# Mutating a minibinder against Marinovum ketohydroxyglutarate aldolase

The site on this ketohydroxyglutarate aldolase from Marinovum posed a mixed chemical problem. A partner had to cover nonpolar side chains, accommodate the charges beside them and satisfy the backbone of an exposed strand. Every structure and binding effect here came from prediction, so each is a presumably reasonable guess that no measurement has confirmed.

Target sequence: MSDVTLKIVLDDAHRDKSDEVCRALEAAGLRIEDSIPAIGVIFGTADSENLARVKQTRGVLEAEPEAQYQLPPFDSDQPQ

Starting binder, 81 residues: QEEIRITSFSFTPKEDGSVIVAFRLEDGRRGVAWQDEDGNWMLYLDKRIIPFEAPKELNYIKSIEDIKELLYYAVLAINNQ

In silico complex, binder last:
């Protein structure tokens, strides 16, 4: 289990340069799945060992797991 | 007849005070909600961007409940497309 799906948010200075940031993200190990240049957001997957490299890519404001809050009906970490 | 449910979400506050909300539907589709510079809520889903309406109080997100409310209106718009 090494892949993590990430939401990448670009800083304002790089919003117009999403092609450049996408190339740098790919070089850092991100496999890009979706891009919304209008708001500077990129989605992709990376091996967890590359998370630091992806987070440190120039132009990246945030790189976080895509799903941080779950809305489960009843499962997951239930206590006994 | 189409109860699309959100199974997970995350949000990112931006420097200009707006928020970007990413979410997953139970069928696995990814969606994103945000405000444009005019304050209009926009929804990305299935490679399309459409506007949707939400209460003005949600222009300033104060809690996770505000995000859940915002996503309710986004899902409503998806169903009415």
């Amino acid at each position: 289990m090494s892949d993590v799906t990430l939401k990448i948010v670009l800083d304002d200075a790089h919003r117009d340069k999403s092609d450049e940031v996408c190339r740098a993200l790919e070089a850092a190990g991100l496999r890009i799945e979706d891009s919304i240049p209008a708001i500077g957001v990129i989605f992709g997957t990376a091996d967890s060992e590359n998370l630091a490299r992806v987070k440190q890519t120039r132009g990246v404001l945030e790189a976080e797991p895509e799903a941080q809050y779950q809305l489960p009906p009843f499962d997951s970490d239930q206590p006994q | 007849q189409e109860e699309i449910r959100i199974t997970s979400f995350s949000f990112t506050p931006k420097e200009d005070g707006s928020v970007i909300v990413a979410f997953r539907l139970e069928d696995g589709r990814r969606g994103v909600a945000w405000q444009d510079e005019d304050g209009n809520w926009m929804l990305y889903l299935d490679k399309r961007i459409i506007p949707f309406e939400a209460p003005k109080e949600l222009n300033y997100i104060k809690s996770i409940e505000d995000i859940k409310e915002l996503l309710y209106y986004a899902v409503l718009a998806i169903n009415n497309q």

At the start, binder Thr7 and Phe9 paired backbone to backbone with target Gln68, Tyr69 and Leu71, while the binder's sheet lay over target Ile36, Ile39, Val41 and Phe43. Each step mutated the incumbent, the best binder so far, and was compared with it.

## Step 1: Glu15→Pro

What Glu15→Pro did to predicted binding was strengthen it. In this binder loop, glutamate had sat near the like charge of target Asp12, whereas proline packed against target Leu61. Binder Ile20 also reached target Val9. Trading repulsion for nonpolar contact probably explained the gain, and the variant became the incumbent.

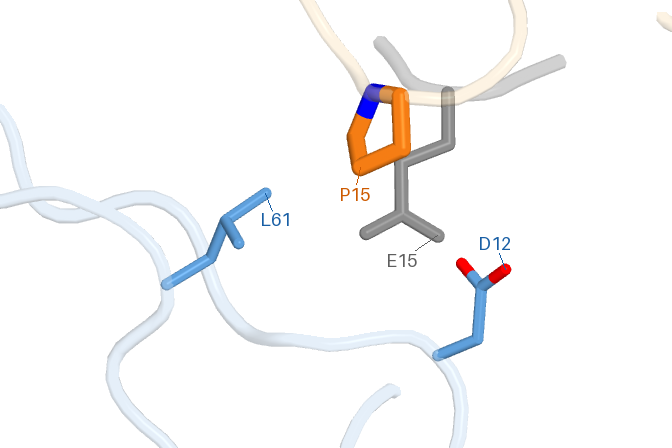
Glu15→Pro beside target Asp12 and Leu61, with the old side chain gray, the new one orange and target residues blue. Here and below, any dashes link polar atoms that lie close in one sampled model; the text goes by what most predictions agree on, which may be fewer bonds.

## Step 2: Ile20→Phe + Lys47→Gln

Ile20→Phe + Lys47→Gln, within the binding region, had a neutral influence on modelled binding. On the second strand, phenylalanine kept isoleucine's contacts with target Val9 and Val41 and added Ile39 and Phe43. The loop glutamine gave up lysine's salt bridge to target Asp34. Gain and loss may have cancelled, and neither mutation was kept.

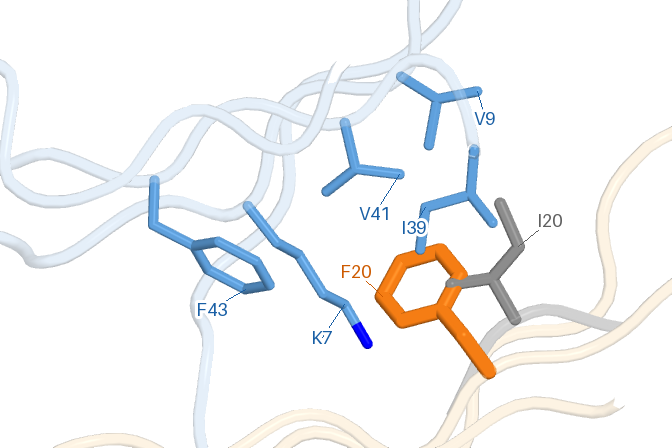
Ile20→Phe among target Lys7, Val9, Ile39, Val41 and Phe43.

## Step 3: Tyr72→Gln

Flag on Tyr72→Gln: possibly no change in predicted affinity. This helix tyrosine had only grazed target Gln80, and glutamine found no lasting partner, so there was apparently little to lose. The incumbent stayed.

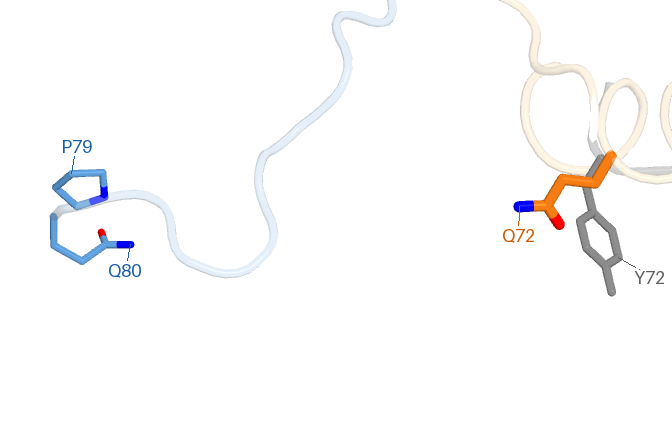
Tyr72→Gln near target Pro79 and Gln80.

## Step 4: Phe9→Leu + Ile20→Val

Phe9→Leu + Ile20→Val weakened predicted binding sharply and was discarded. Phenylalanine had packed against target Tyr69 and Leu71; leucine did neither, and its backbone paired with target Ala67 instead. Valine lost target Val9 and Val41. The binder shifted, breaking the bond from its Thr7 to target Leu71. The smaller side chains may have been unable to hold the strand in register.

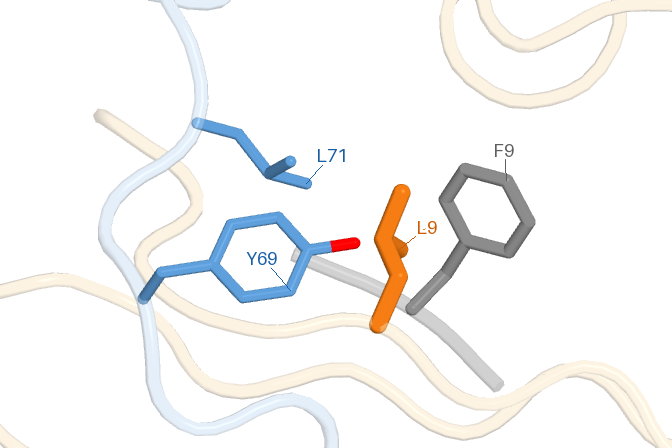
Phe9→Leu with target Tyr69 and Leu71.

## Step 5: Ser10→Ala + Arg24→Tyr + Glu26→Gln

Ser10→Ala + Arg24→Tyr + Glu26→Gln disfavored binding in the model and was dropped. Alanine lacked the hydroxyl through which the first-strand serine had bonded to target Lys7 and the Glu66 backbone. On the second strand, tyrosine replaced arginine's salt bridge to target Glu66 with a hydrogen bond and packing. Binder position 26 had no stable contact either way. Either polar change could have been costly.

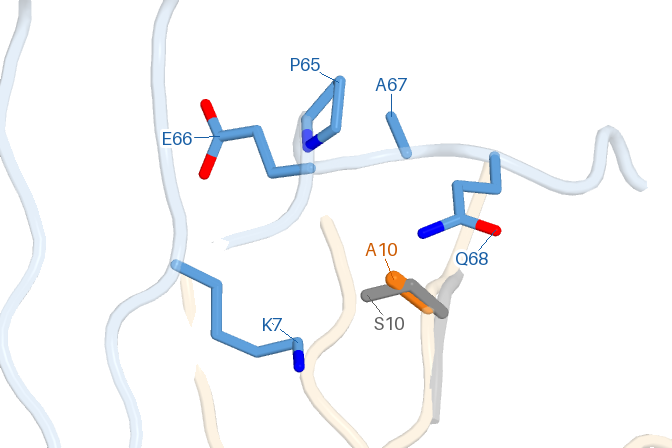
Ser10→Ala beside target Lys7, Pro65, Glu66, Ala67 and Gln68.

## Step 6: Phe9→Trp + Phe11→Gln + Tyr44→Gln

Flag on Phe9→Trp + Phe11→Gln + Tyr44→Gln: possible loss of predicted affinity. Tryptophan preserved the pairing and packing of binder Phe9. Binder Gln11, however, lost the contact with target Tyr69, and binder Gln44 stayed on target Ile36 without tyrosine's hydrogen bond to target Asp34. The contacts made the glutamines the likelier causes. The incumbent was retained.

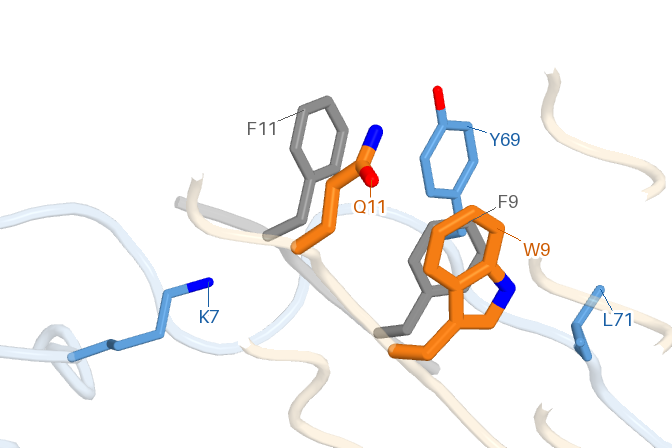
Phe9→Trp + Phe11→Gln with target Lys7, Tyr69 and Leu71.

## Step 7: Glu3→Leu + Pro13→Arg

What Glu3→Leu + Pro13→Arg did to computed binding was improve it, and both were carried forward. Neither position, in the opening loop and first strand respectively, held a stable target contact before or after. Binder Thr12 gained a hydrogen bond to target Glu62, while binder Ser10 lost one to target Lys7. The contacts did not clearly explain the gain.

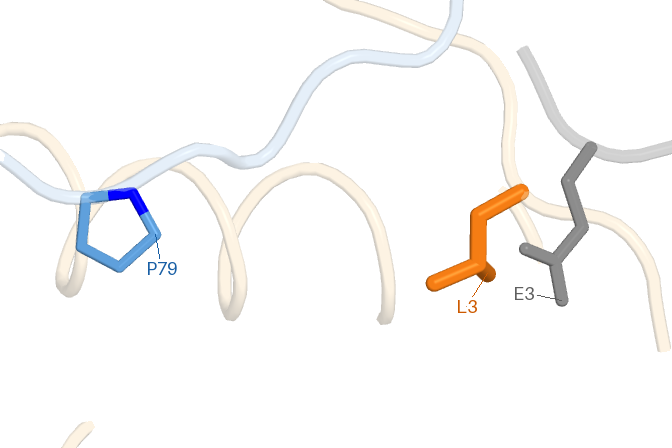
Glu3→Leu with target Pro79.

## Step 8: Gln1→Gly + Arg5→Glu + Phe11→Pro

Gln1→Gly + Arg5→Glu + Phe11→Pro had a neutral influence on predicted binding and was not adopted. Binder position 1 stayed clear of the target, and Arg5 had only brushed target residues 74 to 76, which glutamate did not engage. Proline still packed against target Tyr69 and added a backbone hydrogen bond to target Lys7, so it seemed an adequate substitute for the aromatic ring.

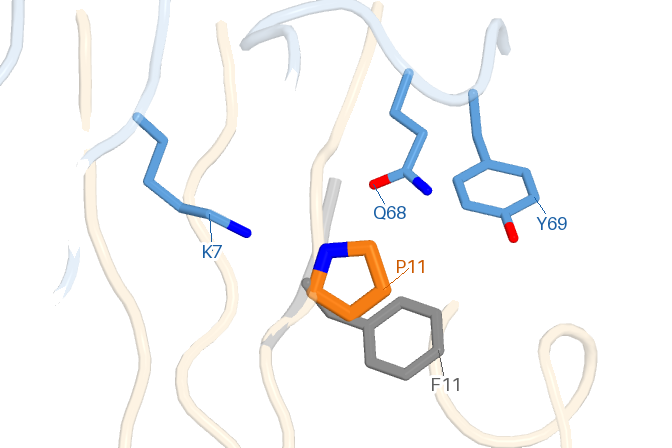
Phe11→Pro with target Lys7, Gln68 and Tyr69.

## Step 9: Ile6→Trp + Phe11→Gln + Arg30→Lys

Flag on Ile6→Trp + Phe11→Gln + Arg30→Lys: possible large drop in predicted affinity. Tryptophan lost the loop isoleucine's contact with target Leu71, and glutamine again left target Tyr69. On the third strand, lysine kept arginine's contacts with target Glu33 and Phe43 but not the salt bridge to Glu66, perhaps because an amine spans less than a guanidinium group. Every mutation removed something, and the set was rejected.

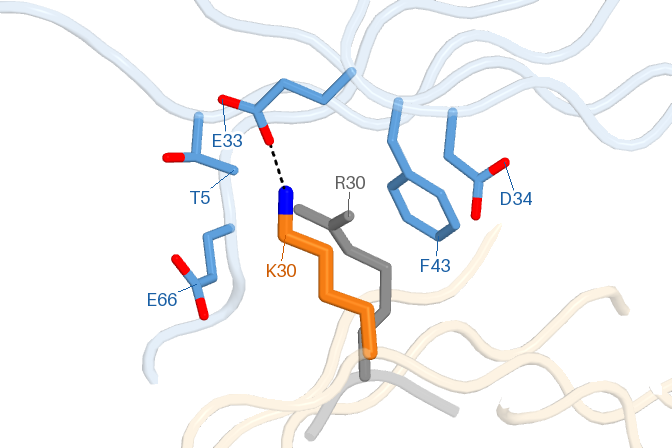
Arg30→Lys among target Thr5, Glu33, Asp34, Phe43 and Glu66.

## Step 10: Arg5→Asn + Arg24→Lys + Arg30→Glu

Arg5→Asn + Arg24→Lys + Arg30→Glu greatly weakened modelled binding, leaving the incumbent in place. Asparagine lost only a marginal contact, and lysine preserved the salt bridge to target Glu66, though not the packing. Glutamate forfeited the bridges to target Glu33 and Glu66 and the contact with Phe43, and put a negative charge near Glu66. That reversal was the most plausible cause.

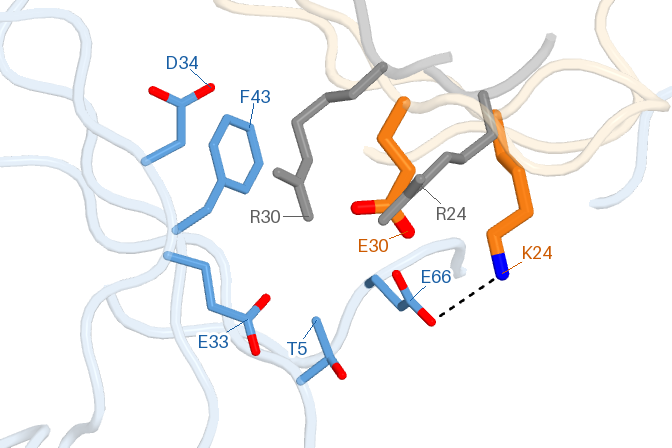
Arg30→Glu + Arg24→Lys near target Glu33, Asp34, Phe43 and Glu66.

## Step 11: Phe11→Pro

Phe11→Pro alone, within the binding region, had a neutral influence on computed binding. Proline again maintained packing on target Tyr69 and bonded through its backbone to target Lys7. Binder Ser10 exchanged the target's Glu66 backbone for Lys7 and Gln68. The trade looked even, and phenylalanine stayed.

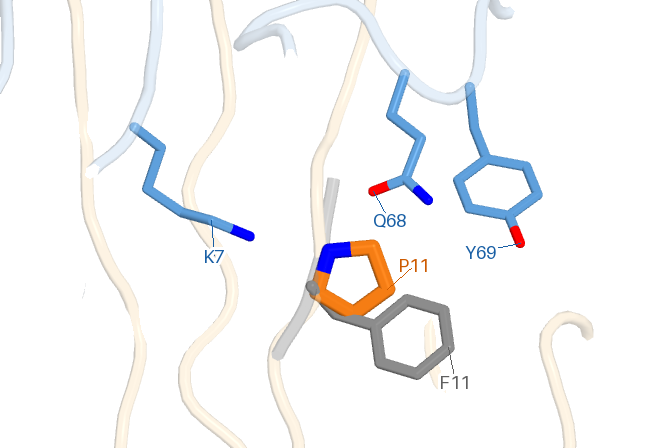
Phe11→Pro beside target Lys7, Gln68 and Tyr69.

## Step 12: Ser10→Lys + Ala22→Leu

Flag on Ser10→Lys + Ala22→Leu: possible steep loss of predicted affinity. Lysine left target Glu66 for a salt bridge to Glu62, and leucine, on the second strand, added target Val41 to alanine's contacts with Lys7 and Phe43. But the binder moved, losing backbone bonds to target Gln68 and Leu71. Added bulk may have displaced the sheet. Neither mutation was kept.

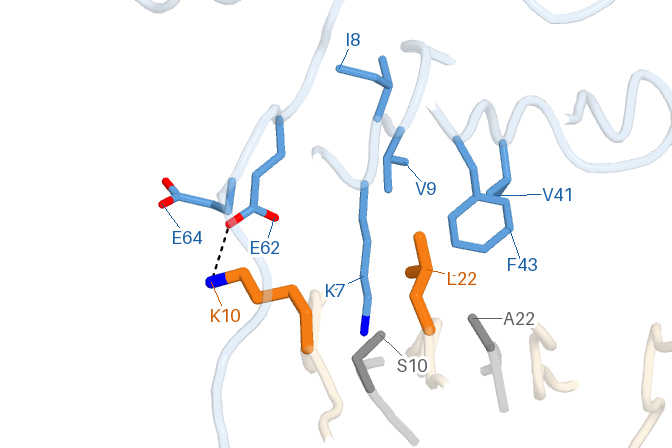
Ser10→Lys + Ala22→Leu among target Lys7, Val41, Phe43, Glu62 and Glu64.

## Step 13: Ile6→Met + Tyr44→Leu + Ile64→Leu

What Ile6→Met + Tyr44→Leu + Ile64→Leu did to predicted binding was weaken it severely. Methionine still touched target Leu71. On the fourth strand, leucine kept target Ile36 but could not hydrogen-bond to Asp34. In the helix, binder Leu64 lost isoleucine's contact with target Tyr69. Backbone bonds to target Gln68 and Leu71 also went, suggesting that shape mattered beyond hydrophobicity. The incumbent stood.

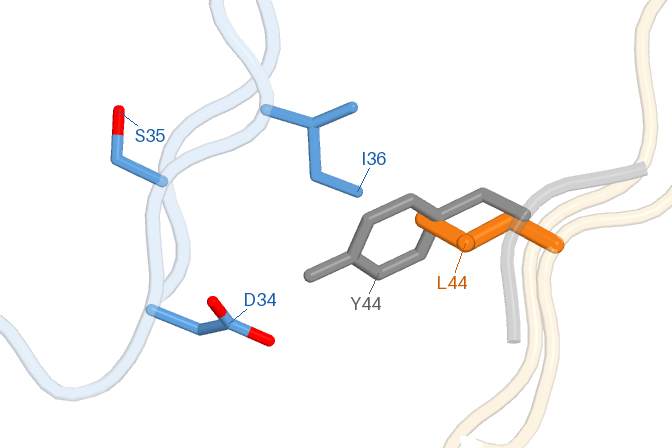
Tyr44→Leu beside target Asp34, Ser35 and Ile36.

## Step 14: Phe11→Pro + Lys56→Glu

Phe11→Pro + Lys56→Glu neither favored nor disfavored binding in the model and was set aside. Proline contacted target Tyr69 and Lys7 as before, although binder Phe9 lost its backbone bond to target Gln68. Binder loop position 56 had no persistent partner with either charge, which probably explained why the reversal was tolerated.

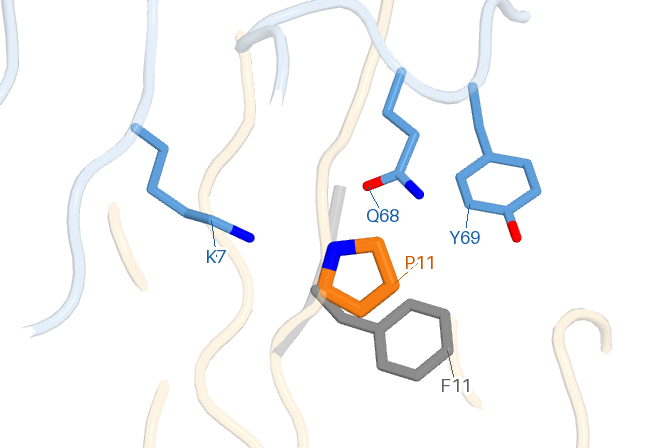
Phe11→Pro near target Lys7, Gln68 and Tyr69.

## Step 15: Phe9→Tyr + Lys47→Asn

Flag on Phe9→Tyr + Lys47→Asn: possible major loss of predicted affinity. Binder position 47 had no stable contact in this incumbent or the variant. Tyrosine still packed against target Tyr69, but its backbone paired with target Ala67, while binder Thr7 switched from target Leu71 to Tyr69. The strand had slipped register, perhaps because the added hydroxyl fitted poorly. The pair was discarded.

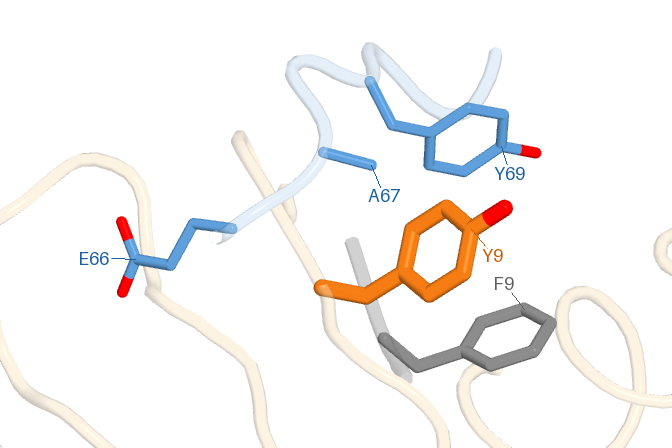
Phe9→Tyr with target Glu66, Ala67 and Tyr69.

## Step 16: Thr7→Ser + Trp34→Glu

Thr7→Ser + Trp34→Glu weakened computed binding substantially and was dropped. Serine lost threonine's backbone bond to target Leu71, possibly because an unbranched residue favors strand geometry less. On the third strand, glutamate still touched target Ile39 but set a charge against that nonpolar side chain. Either could have contributed.

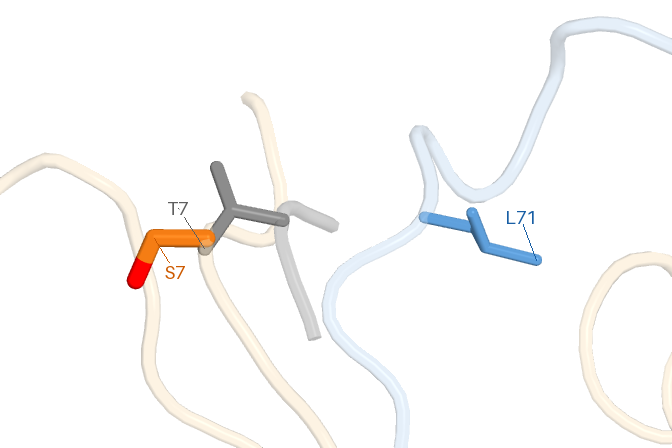
Thr7→Ser with target Leu71.

## Step 17: Phe11→Tyr + Lys14→Arg + Trp34→Val

Phe11→Tyr + Lys14→Arg + Trp34→Val, within the binding region, favored predicted binding and became the incumbent. Tyrosine kept target Tyr69 and added a backbone hydrogen bond to target Lys7. Arginine, still near target Arg15, traded lysine's salt bridge to target Asp12 for packing on Val9 and a hydrogen bond to the Ile39 backbone. Valine sufficed to touch target Ile39. Arginine's reach may have helped, but no variant isolated it.

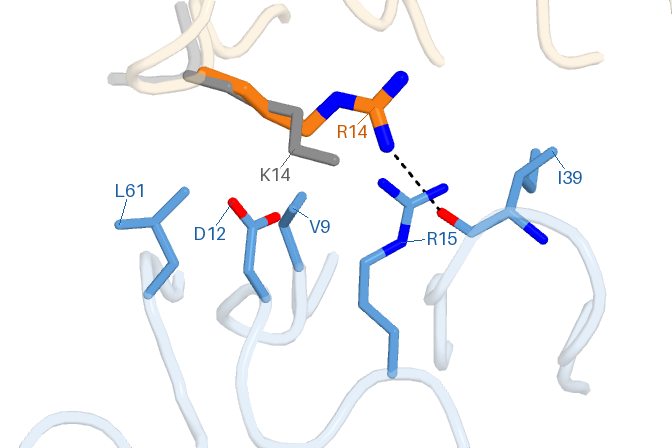
Lys14→Arg among target Val9, Asp12, Arg15, Ile39 and Leu61.

## Step 18: Pro15→Glu + Val75→Gly + Ala77→Phe

Flag on Pro15→Glu + Val75→Gly + Ala77→Phe: possible large loss of predicted affinity. Restoring glutamate removed the contact with target Leu61, reversing step 1. Glycine lost valine's contact with target Phe74 and may have loosened the helix, while binder position 77 stayed unengaged. The binder shifted and lost its backbone bond to target Leu71. The set was rejected.

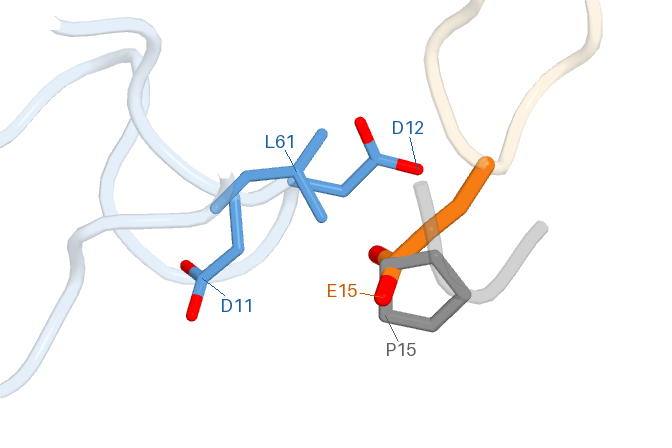
Pro15→Glu near target Asp11, Asp12 and Leu61.

## Step 19: Arg30→Ile + Ile64→Asn

What Arg30→Ile + Ile64→Asn did to modelled binding was weaken it greatly, so neither was kept. Isoleucine stayed on target Phe43 but surrendered the salt bridges to Glu33, Asp34 and Glu66. Asparagine lost target Tyr69, and binder Thr7 again came unpaired. Both charge matching and nonpolar support appeared to have suffered.

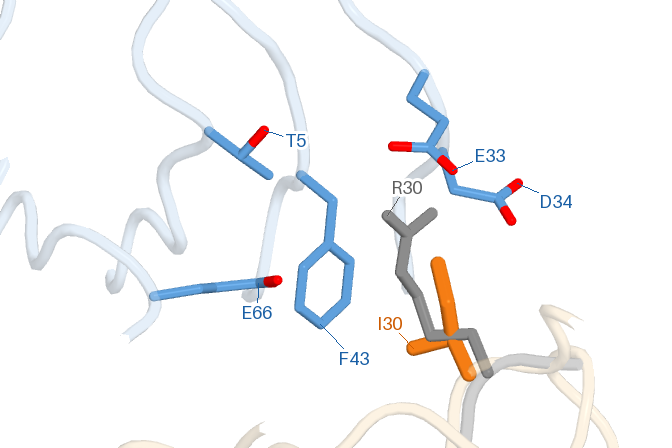
Arg30→Ile among target Thr5, Glu33, Asp34, Phe43 and Glu66.

## The resulting binder

The best design came from step 17 and carried Glu3→Leu + Phe11→Tyr + Pro13→Arg + Lys14→Arg + Glu15→Pro + Trp34→Val. It was predicted to bind far better than the start, with a confidently modelled interface.

Final sequence: QELIRITSFSYTRRPDGSVIVAFRLEDGRRGVAVQDEDGNWMLYLDKRIIPFEAPKELNYIKSIEDIKELLYYAVLAINNQ

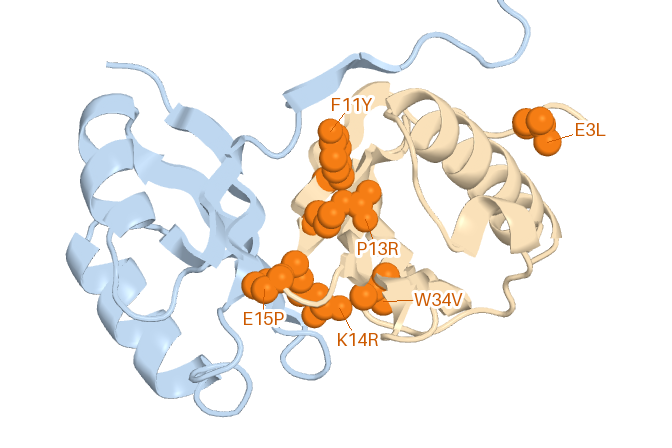
The whole final complex, with the target pale blue, the binder pale orange and side chains that differ from the start as orange spheres.

## What this target wants

The predictions favored a first strand held in register by binder Thr7 and Phe9, paired with target Gln68, Tyr69 and Leu71. Around it, they favored binder Ile6 against target Leu71, and Ile64 and a ring at binder position 11 against target Tyr69. Tyrosine, phenylalanine and proline all served at that position.

They also favored binder Arg24 and Arg30 facing the target's acidic patch of Glu33, Asp34 and Glu66. Nonpolar binder residues at 20, 32 and 34, with Tyr44, covered target Val9, Ile36, Ile39, Val41 and Phe43. Small side chains suited binder positions 10 and 22, while Arg14 and Pro15 met target Val9 and Leu61.

The predictions disfavored glutamate at binder position 15 and variants that replaced Phe9, Arg30 or Ile64, put glutamine at 11, or added bulk at 10 and 22 together. Most of that evidence came from combined mutations, so individual blame remained uncertain. Above all, the predictions favored preserving the strand pairing over adding contacts at its expense.